The target was the methicillin resistance regulatory protein MecI from Bacteroidota.

Target sequence: MDYTKRFVHLNTKTFVDTNNHRMKPTESEMEILQVLWKKGQSSVREVFETLDKKDVGYTTILKLMQIMHDKGMVTRDTSSKTHLYTAELVQEEIQEKMLDRMIDSVYNGSTARLVMQALGNERASKEDLDEIKAFLKKLEQN

Starting binder sequence: GELEEAFAELERLKRQWEAGGLDSLDEAAFQRFKRRWMARLLGMEPESDEEAKIWLANSFDYMLEELRKRIAAQ

Here is the predicted structure of the unmutated complex.
């Protein structure tokens, strides 16, 4: 029996498969998280104004942030007049999970192919390459 | 007119909220404002009174500003 499916019972409005879904933000959720990671604790209005997306209204952001709070992606501080939100998901952890998925699904498990493509097409500056060389030297010494 | 009355109603609700949070709102005033104005100002219906109160707490200043814009445009 799959206990994850038991959390998605007849009243499914509030239940989600919690294993990997909280760690897989939608595109819109990621945009909101990026604002919170950069600016820190923010109101719905601050997020809405920072995104400044012409096709997305205030209430859409309000509803998304409410849903993200219910999913555990953000915390909400209600102690002041304006509710303030902080990202609960850690940026580095999300970045690592997304990288792993890309390696597995796009690069067929080859980290080396992802890295070489990321450095190709002149994306890496000289400063980037020097930093990467230094990092590789550290890995060889271990 | 209608817009100025809505503005005054929303300001009263905001002052109640500032004084004692969502539990301090005059329920009758909240229900009248929710029914008449929240969808018009926010573009979407809340799914429950609990959601409507959360939306108020996040949106008092936004809705007051929207009313001010409409008053200025009439």
């Amino acid at each position: 029996m799959d206990y994850t499916k038991r959390f998605v019972h007849l009243n499914t409005k509030t239940f989600v498969d919690t294993n990997n879904h909280r760690m897989k933000p939608t595109e819109s959720e990621m945009e909101i998280l990026q604002v919170l990671w950069k600016k820190g604790q923010s109101s719905v209005r601050e997020v809405f104004e920072t995104l400044d997306k012409k096709d997305v209204g205030y209430t859409t952001i309000l509803k998304l942030m409410q849903i993200m709070h219910d999913k555990g992606m953000v915390t909400r501080d209600t102690s002041s007049k304006t509710h303030l939100y902080t990202a609960e998901l850690v940026q580095e952890e999300i970045q690592e999970k997304m990288l792993d998925r890309m390696i597995d699904s796009v690069y067929n498990g080859s980290t080396a192919r992802l890295v070489m493509q990321a450095l190709g097409n002149e994306r890496a500056s000289k400063e980037d390459l020097d930093e990467i060389k230094a990092f590789l030297k550290k890995l060889e010494q271990n | 007119g209608e817009l100025e009355e809505a503005f005054a109603e929303l300001e009263r609700l905001k002052r109640q909220w500032e004084a004692g949070g969502l539990d301090s709102l005059d329920e009758a005033a909240f229900q009248r404002f929710k029914r008449r104005w929240m969808a018009r100002l926010l573009g979407m219906e809340p799914e429950s009174d609990e959601e409507a109160k959360i939306w108020l707490a996040n949106s008092f200043d936004y809705m007051l500003e929207e009313l001010r814009k409409r008053i200025a445009a009439q």

All structures and binding effects described here were computed rather than measured.

## Round 1

M44→Y/N58→D altered a loop methionine resting on target T59 and a helix 3 asparagine that packed against target V44, L62 and H83 and hydrogen-bonded to Y58 and Y85. Following these mutations, the binder was predicted to bind far more strongly, and it became the incumbent. Binder Y44 also reached target K63, while binder D58 added hydrogen bonds to target Q66 and H83. The broader ring and the hydrogen-bond-accepting carboxylate may both have helped, although binder L42 and E51 lost hydrogen bonds.

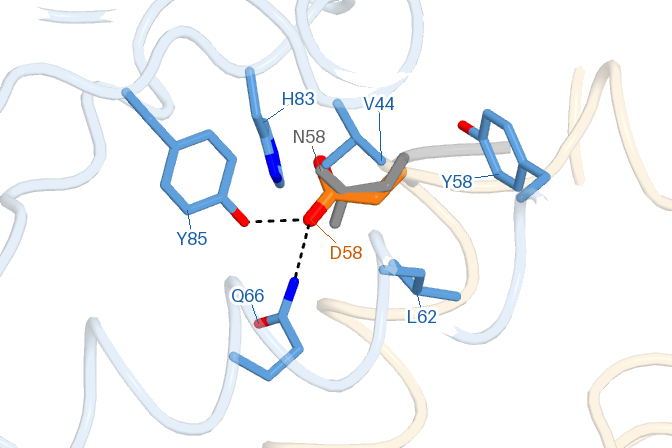
N58→D near target Y58, Q66, H83 and Y85, with the old side chain gray, the new one orange and target residues blue. In every panel, a dashed line is a polar contact in that particular model; the description keeps to bonds found in a majority of the models.

## Round 2

A57→M/D58→P replaced an alanine touching target H83 and the newly introduced aspartate. In predicted binding, the pair made the binder far inferior to the incumbent. No reliable pose emerged. Proline lacks the carboxylate and may also have distorted helix 3.

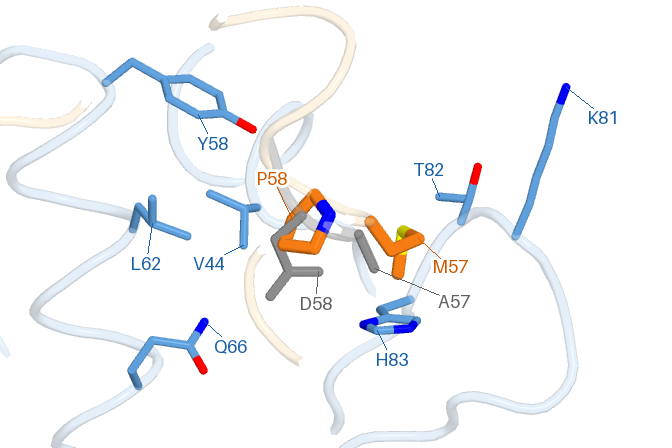
A57→M/D58→P overlaid on the earlier pose, near target L62, Q66 and H83.

## Round 3

L42→Y/S59→A changed a helix 2 leucine packed on target T59 and L62, and a serine grazing target Y58 and L62. Afterward, the binder was predicted to bind more loosely. The pose shifted, binder Y42 found no stable contact, and A59 remained marginal. The ring may have fitted poorly where leucine had sat.

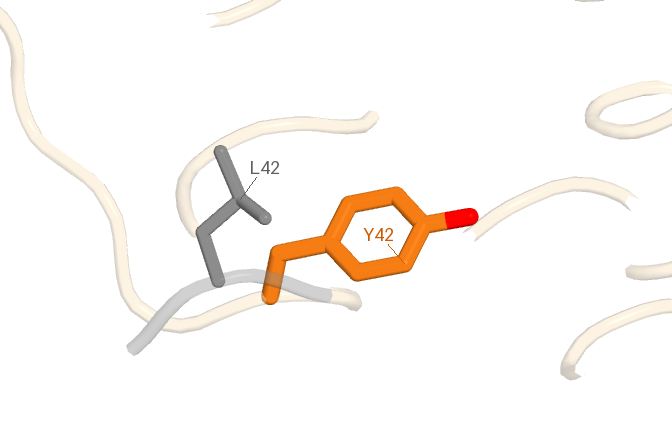
L42→Y, with the old binder overlaid on the new pose and no target residue close enough to draw.

## Round 4

I54→Q/Y62→L replaced helix 3 residues lying against target R76 and against target Y58 and T59, respectively. Predicted binding was much weaker, and the binder could not be placed with confidence. Losing either the nonpolar isoleucine or the aromatic ring could have been responsible.

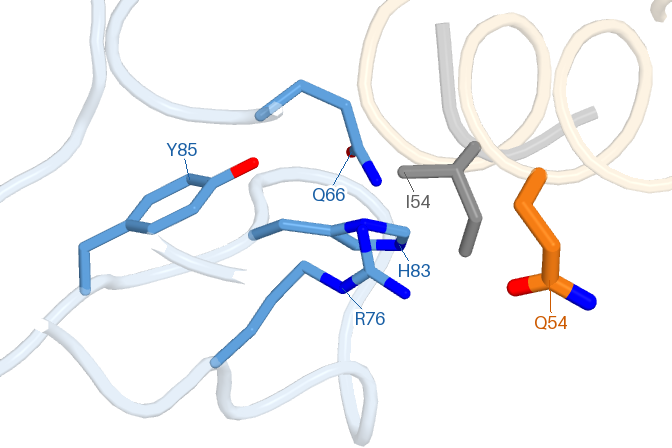
I54→Q near target Q66, R76, H83 and Y85.

## Round 5

I54→E/D58→E made the residue against target R76 acidic and lengthened the aspartate bonded to target Q66, H83 and Y85. This variant was modelled as far inferior to the incumbent. Its pose was uncertain. Glutamate at 58 kept the charge, but may have been too long for the site.

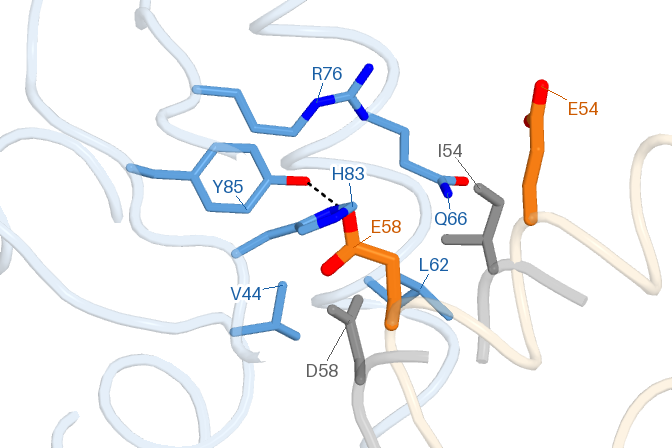
I54→E/D58→E near target Q66, R76, H83 and Y85.

## Round 6

Y44→G/D58→I removed the ring covering target T59 and K63 and the carboxylate beside target H83 and Y85. After these mutations, the binder was predicted to bind far more loosely. No dependable complex was obtained, plausibly because glycine offers no side chain for packing and isoleucine no side-chain hydrogen bonds.

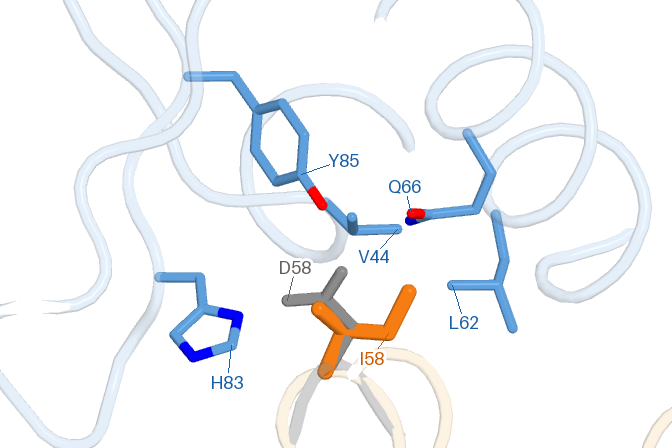
D58→I overlaid on the earlier pose, near target V44, L62, H83 and Y85.

## Round 7

E18→Y/Y62→L changed a helix 1 glutamate against target K81 and the tyrosine against target Y58 and T59. The binder was expected to bind much more weakly. Its placement was unresolved. Sharing Y62→L with round 4 suggested that the ring mattered, though losing an acid beside a lysine could also have contributed.

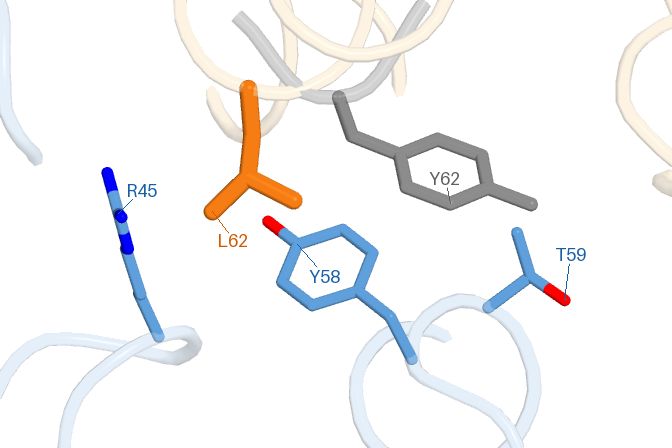
Y62→L near target R45, Y58 and T59.

## Round 8

Y44→K/A57→G altered the residues contacting target T59 and K63, and target H83, respectively. In computed binding, the pair left the binder inferior to the incumbent. Binder K44 kept target T59 but not K63, perhaps through charge repulsion, and binder Y62 lost target T59. G57 formed a backbone hydrogen bond with target H83, but glycine may have destabilized its helix.

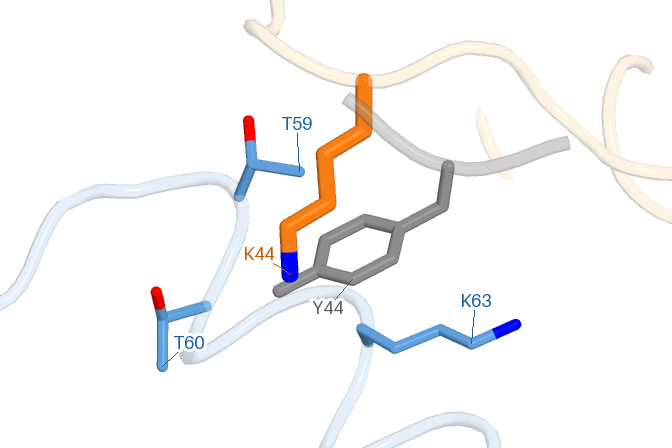
Y44→K near target T59, T60 and K63.

## Round 9

E51→H/S59→F replaced a glutamate close to the similarly charged target D70 and the serine skirting target Y58 and L62. Modelled binding was looser as a result. Both new residues made only glancing contact. Binder L42 regained a backbone hydrogen bond, but D58 lost its bond to target H83 and Y62 left target T59. The bulky phenylalanine may have disturbed its neighbors.

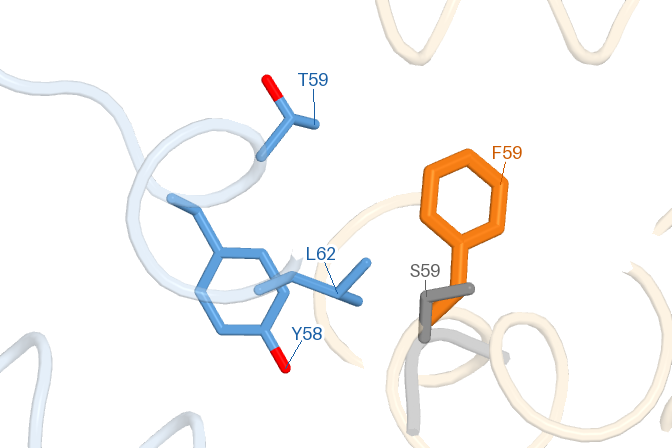
S59→F near target Y58, T59 and L62.

## Round 10

I54→D/D58→L exchanged the isoleucine on target R76 for an acid, and the aspartate bonded to target Q66, H83 and Y85 for a hydrocarbon. The binder was computed to bind far more weakly. No convincing pose was found. Leucine resembles aspartate in shape, so its inability to hydrogen-bond offered one explanation.

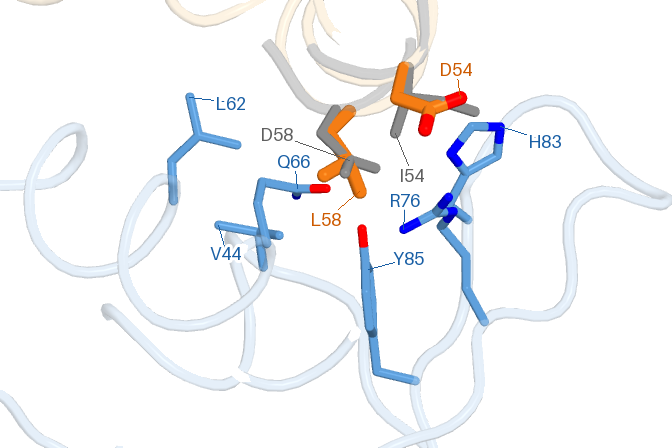
I54→D/D58→L overlaid on the earlier pose, near target R76, H83 and Y85.

## Round 11

Y44→G/W55→F reduced the aromatic residues packed on target T59 and K63, and on target K63 and Q66, respectively. The result was predicted to be far inferior to the incumbent. Binder G44 made a backbone hydrogen bond to target T59, and F55 lay against target T59, L62 and K63, while binder Y62 lost target T59. As in round 6, stripping the loop of its ring may have been costly.

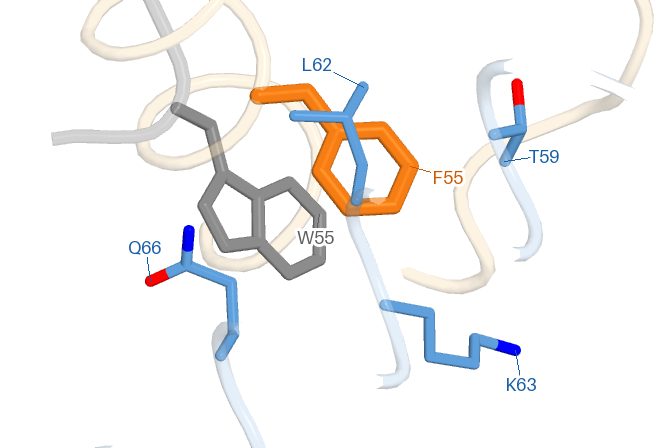
W55→F near target T59, L62, K63 and Q66.

## Round 12

I54→M/Y62→R put flexible chains in place of the residues touching target R76 and target Y58 and T59. The binder was expected to bind much more loosely. The model gave no trustworthy arrangement. Methionine lacks isoleucine's branching and arginine lacks tyrosine's ring, so either may have packed less well.

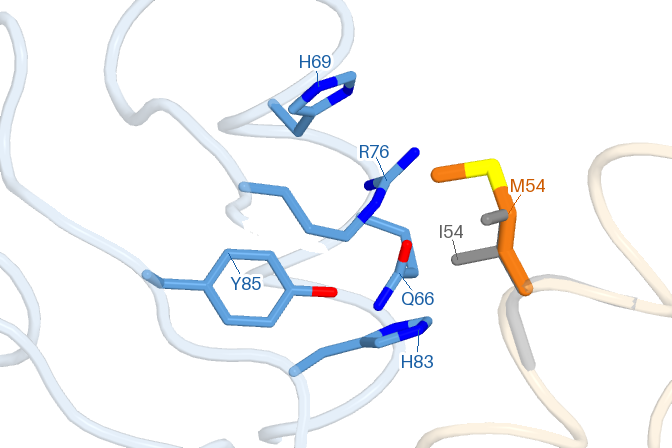
I54→M overlaid on the earlier pose, near target H69, R76 and H83.

## Round 13

I54→T/S59→T changed the isoleucine against target R76 and the serine at the edge of target Y58 and L62. Predicted binding fell steeply, and the pose was indeterminate. Threonine offers less nonpolar surface than isoleucine, and two threonines may have weakened helix 3.

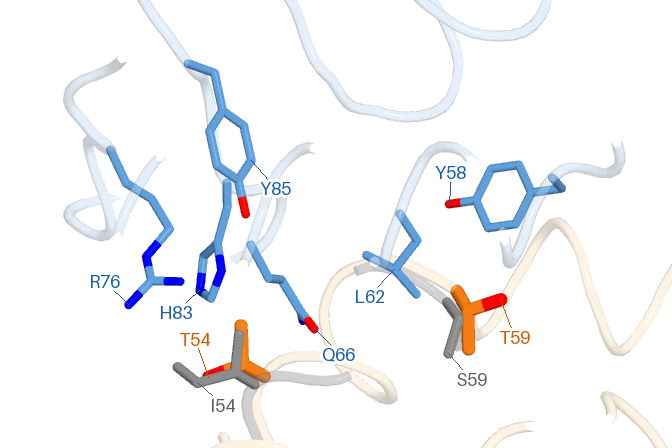
I54→T/S59→T near target Y58, L62, R76 and H83.

## Round 14

I54→V/Y62→L trimmed the side chains meeting target R76 and target Y58 and T59. The variant was predicted to be far inferior to the incumbent. It could not be positioned reliably. Because valine was a conservative substitution, suspicion fell again on Y62→L, although that mutation was never tested alone.

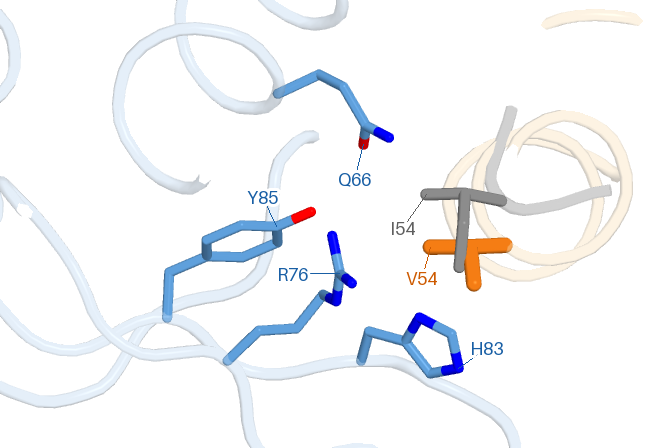
I54→V near target Q66, R76, H83 and Y85.

## Round 15

L41→A/D58→E shortened a leucine brushing target T59 and extended the aspartate nestled among target V44, L62, H83 and Y85. Afterward, computed binding was far looser. A41 remained peripheral, while E58 kept hydrogen bonds to target Y58, H83 and Y85 but lost V44 and Q66. The pose moved, separating binder E18 from target K81 and A57 from target H83. The extra methylene may have displaced the binder.

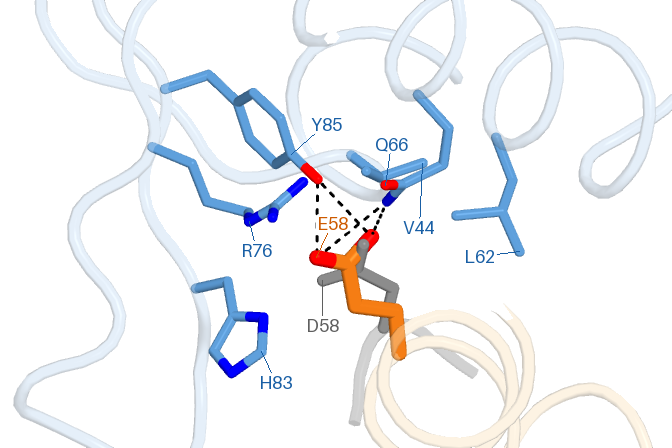
D58→E near target V44, Q66, H83 and Y85.

## Round 16

E51→Y/D58→E removed the acid near target D70 and again lengthened the aspartate facing target H83 and Y85. The binder was expected to bind far more weakly, and no credible pose resulted. Glutamate at 58 had now accompanied large predicted losses with three different partners, implicating its length.

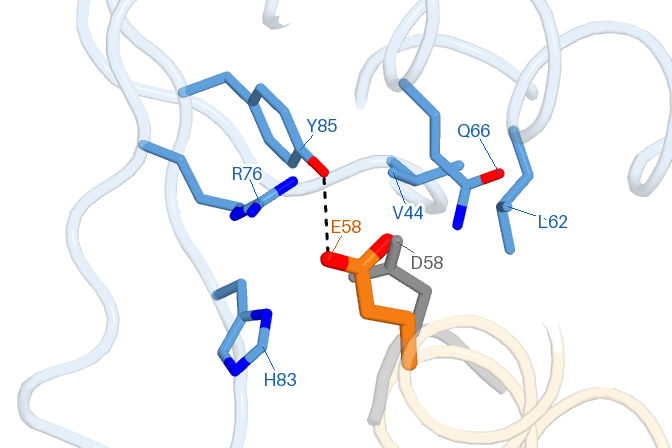
D58→E near target L62, Q66, H83 and Y85.

## Round 17

W17→Y/A57→V changed a helix 1 tryptophan against target K81 and the alanine against target H83. In predicted binding, the pair made the binder superior to the incumbent, and it was carried forward. Binder Y17 still packed on target K81 and now hydrogen-bonded to its backbone. V57 stayed on target H83, which binder I54 also reached. The new hydrogen bond, snugger packing around the histidine, or both could explain the gain.

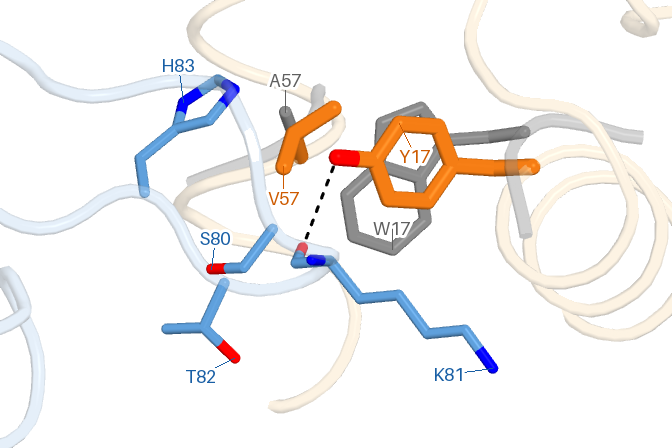
W17→Y/A57→V near target S80, K81, T82 and H83.

## Round 18

K34→R/W55→M altered a helix 2 lysine with no persistent target contact and a tryptophan that by now only skimmed target K63 and Q66. The binder was predicted to bind about as before, and the incumbent was retained. R34 stayed off the interface and M55 packed on target Q66. Binder E51 gained a salt bridge to target K63 while Y44 lost target T59, changes that may have offset each other.

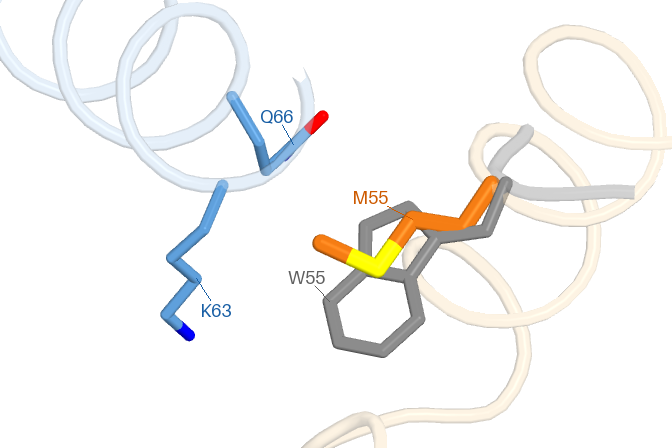
W55→M near target K63 and Q66.

## Final design and target preferences

The best design, from round 17, carried W17→Y/M44→Y/A57→V/N58→D. It had a confidently modelled interface and was predicted to bind far more strongly than the starting binder.

Final sequence: GELEEAFAELERLKRQYEAGGLDSLDEAAFQRFKRRWMARLLGYEPESDEEAKIWLVDSFDYMLEELRKRIAAQ

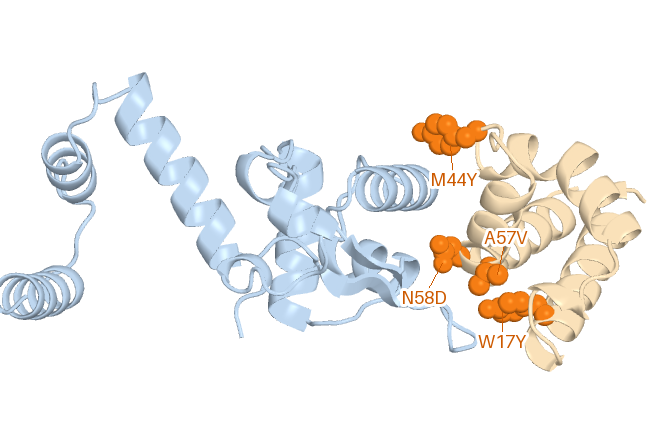
The final complex, with the target pale blue, the binder pale orange and side chains differing from the start as orange spheres.

All mutations came in pairs, so preferences at single positions remained inferences. The predictions favored a short carboxylate at binder position 58, packed among target V44, L62, H83 and Y85 and hydrogen-bonded to the last two. Around it, they favored nonpolar I54 and V57 against target H83, with I54 also on R76. Binder tyrosines were preferred at 44 over target T59 and K63, at 62 against target Y58 and T59, and at 17 beside target K81, which binder E18 also contacted. Leucine at binder 42 suited target T59 and L62.

The predictions disfavored glutamate, proline or aliphatic residues at binder 58, loss of the ring at 44 or 62, and every tested variant that replaced I54 or S59. Relieving the like-charge contact between binder E51 and target D70 brought no predicted benefit in the pairs tested, whereas arginine at 34 with methionine at 55 appeared tolerated.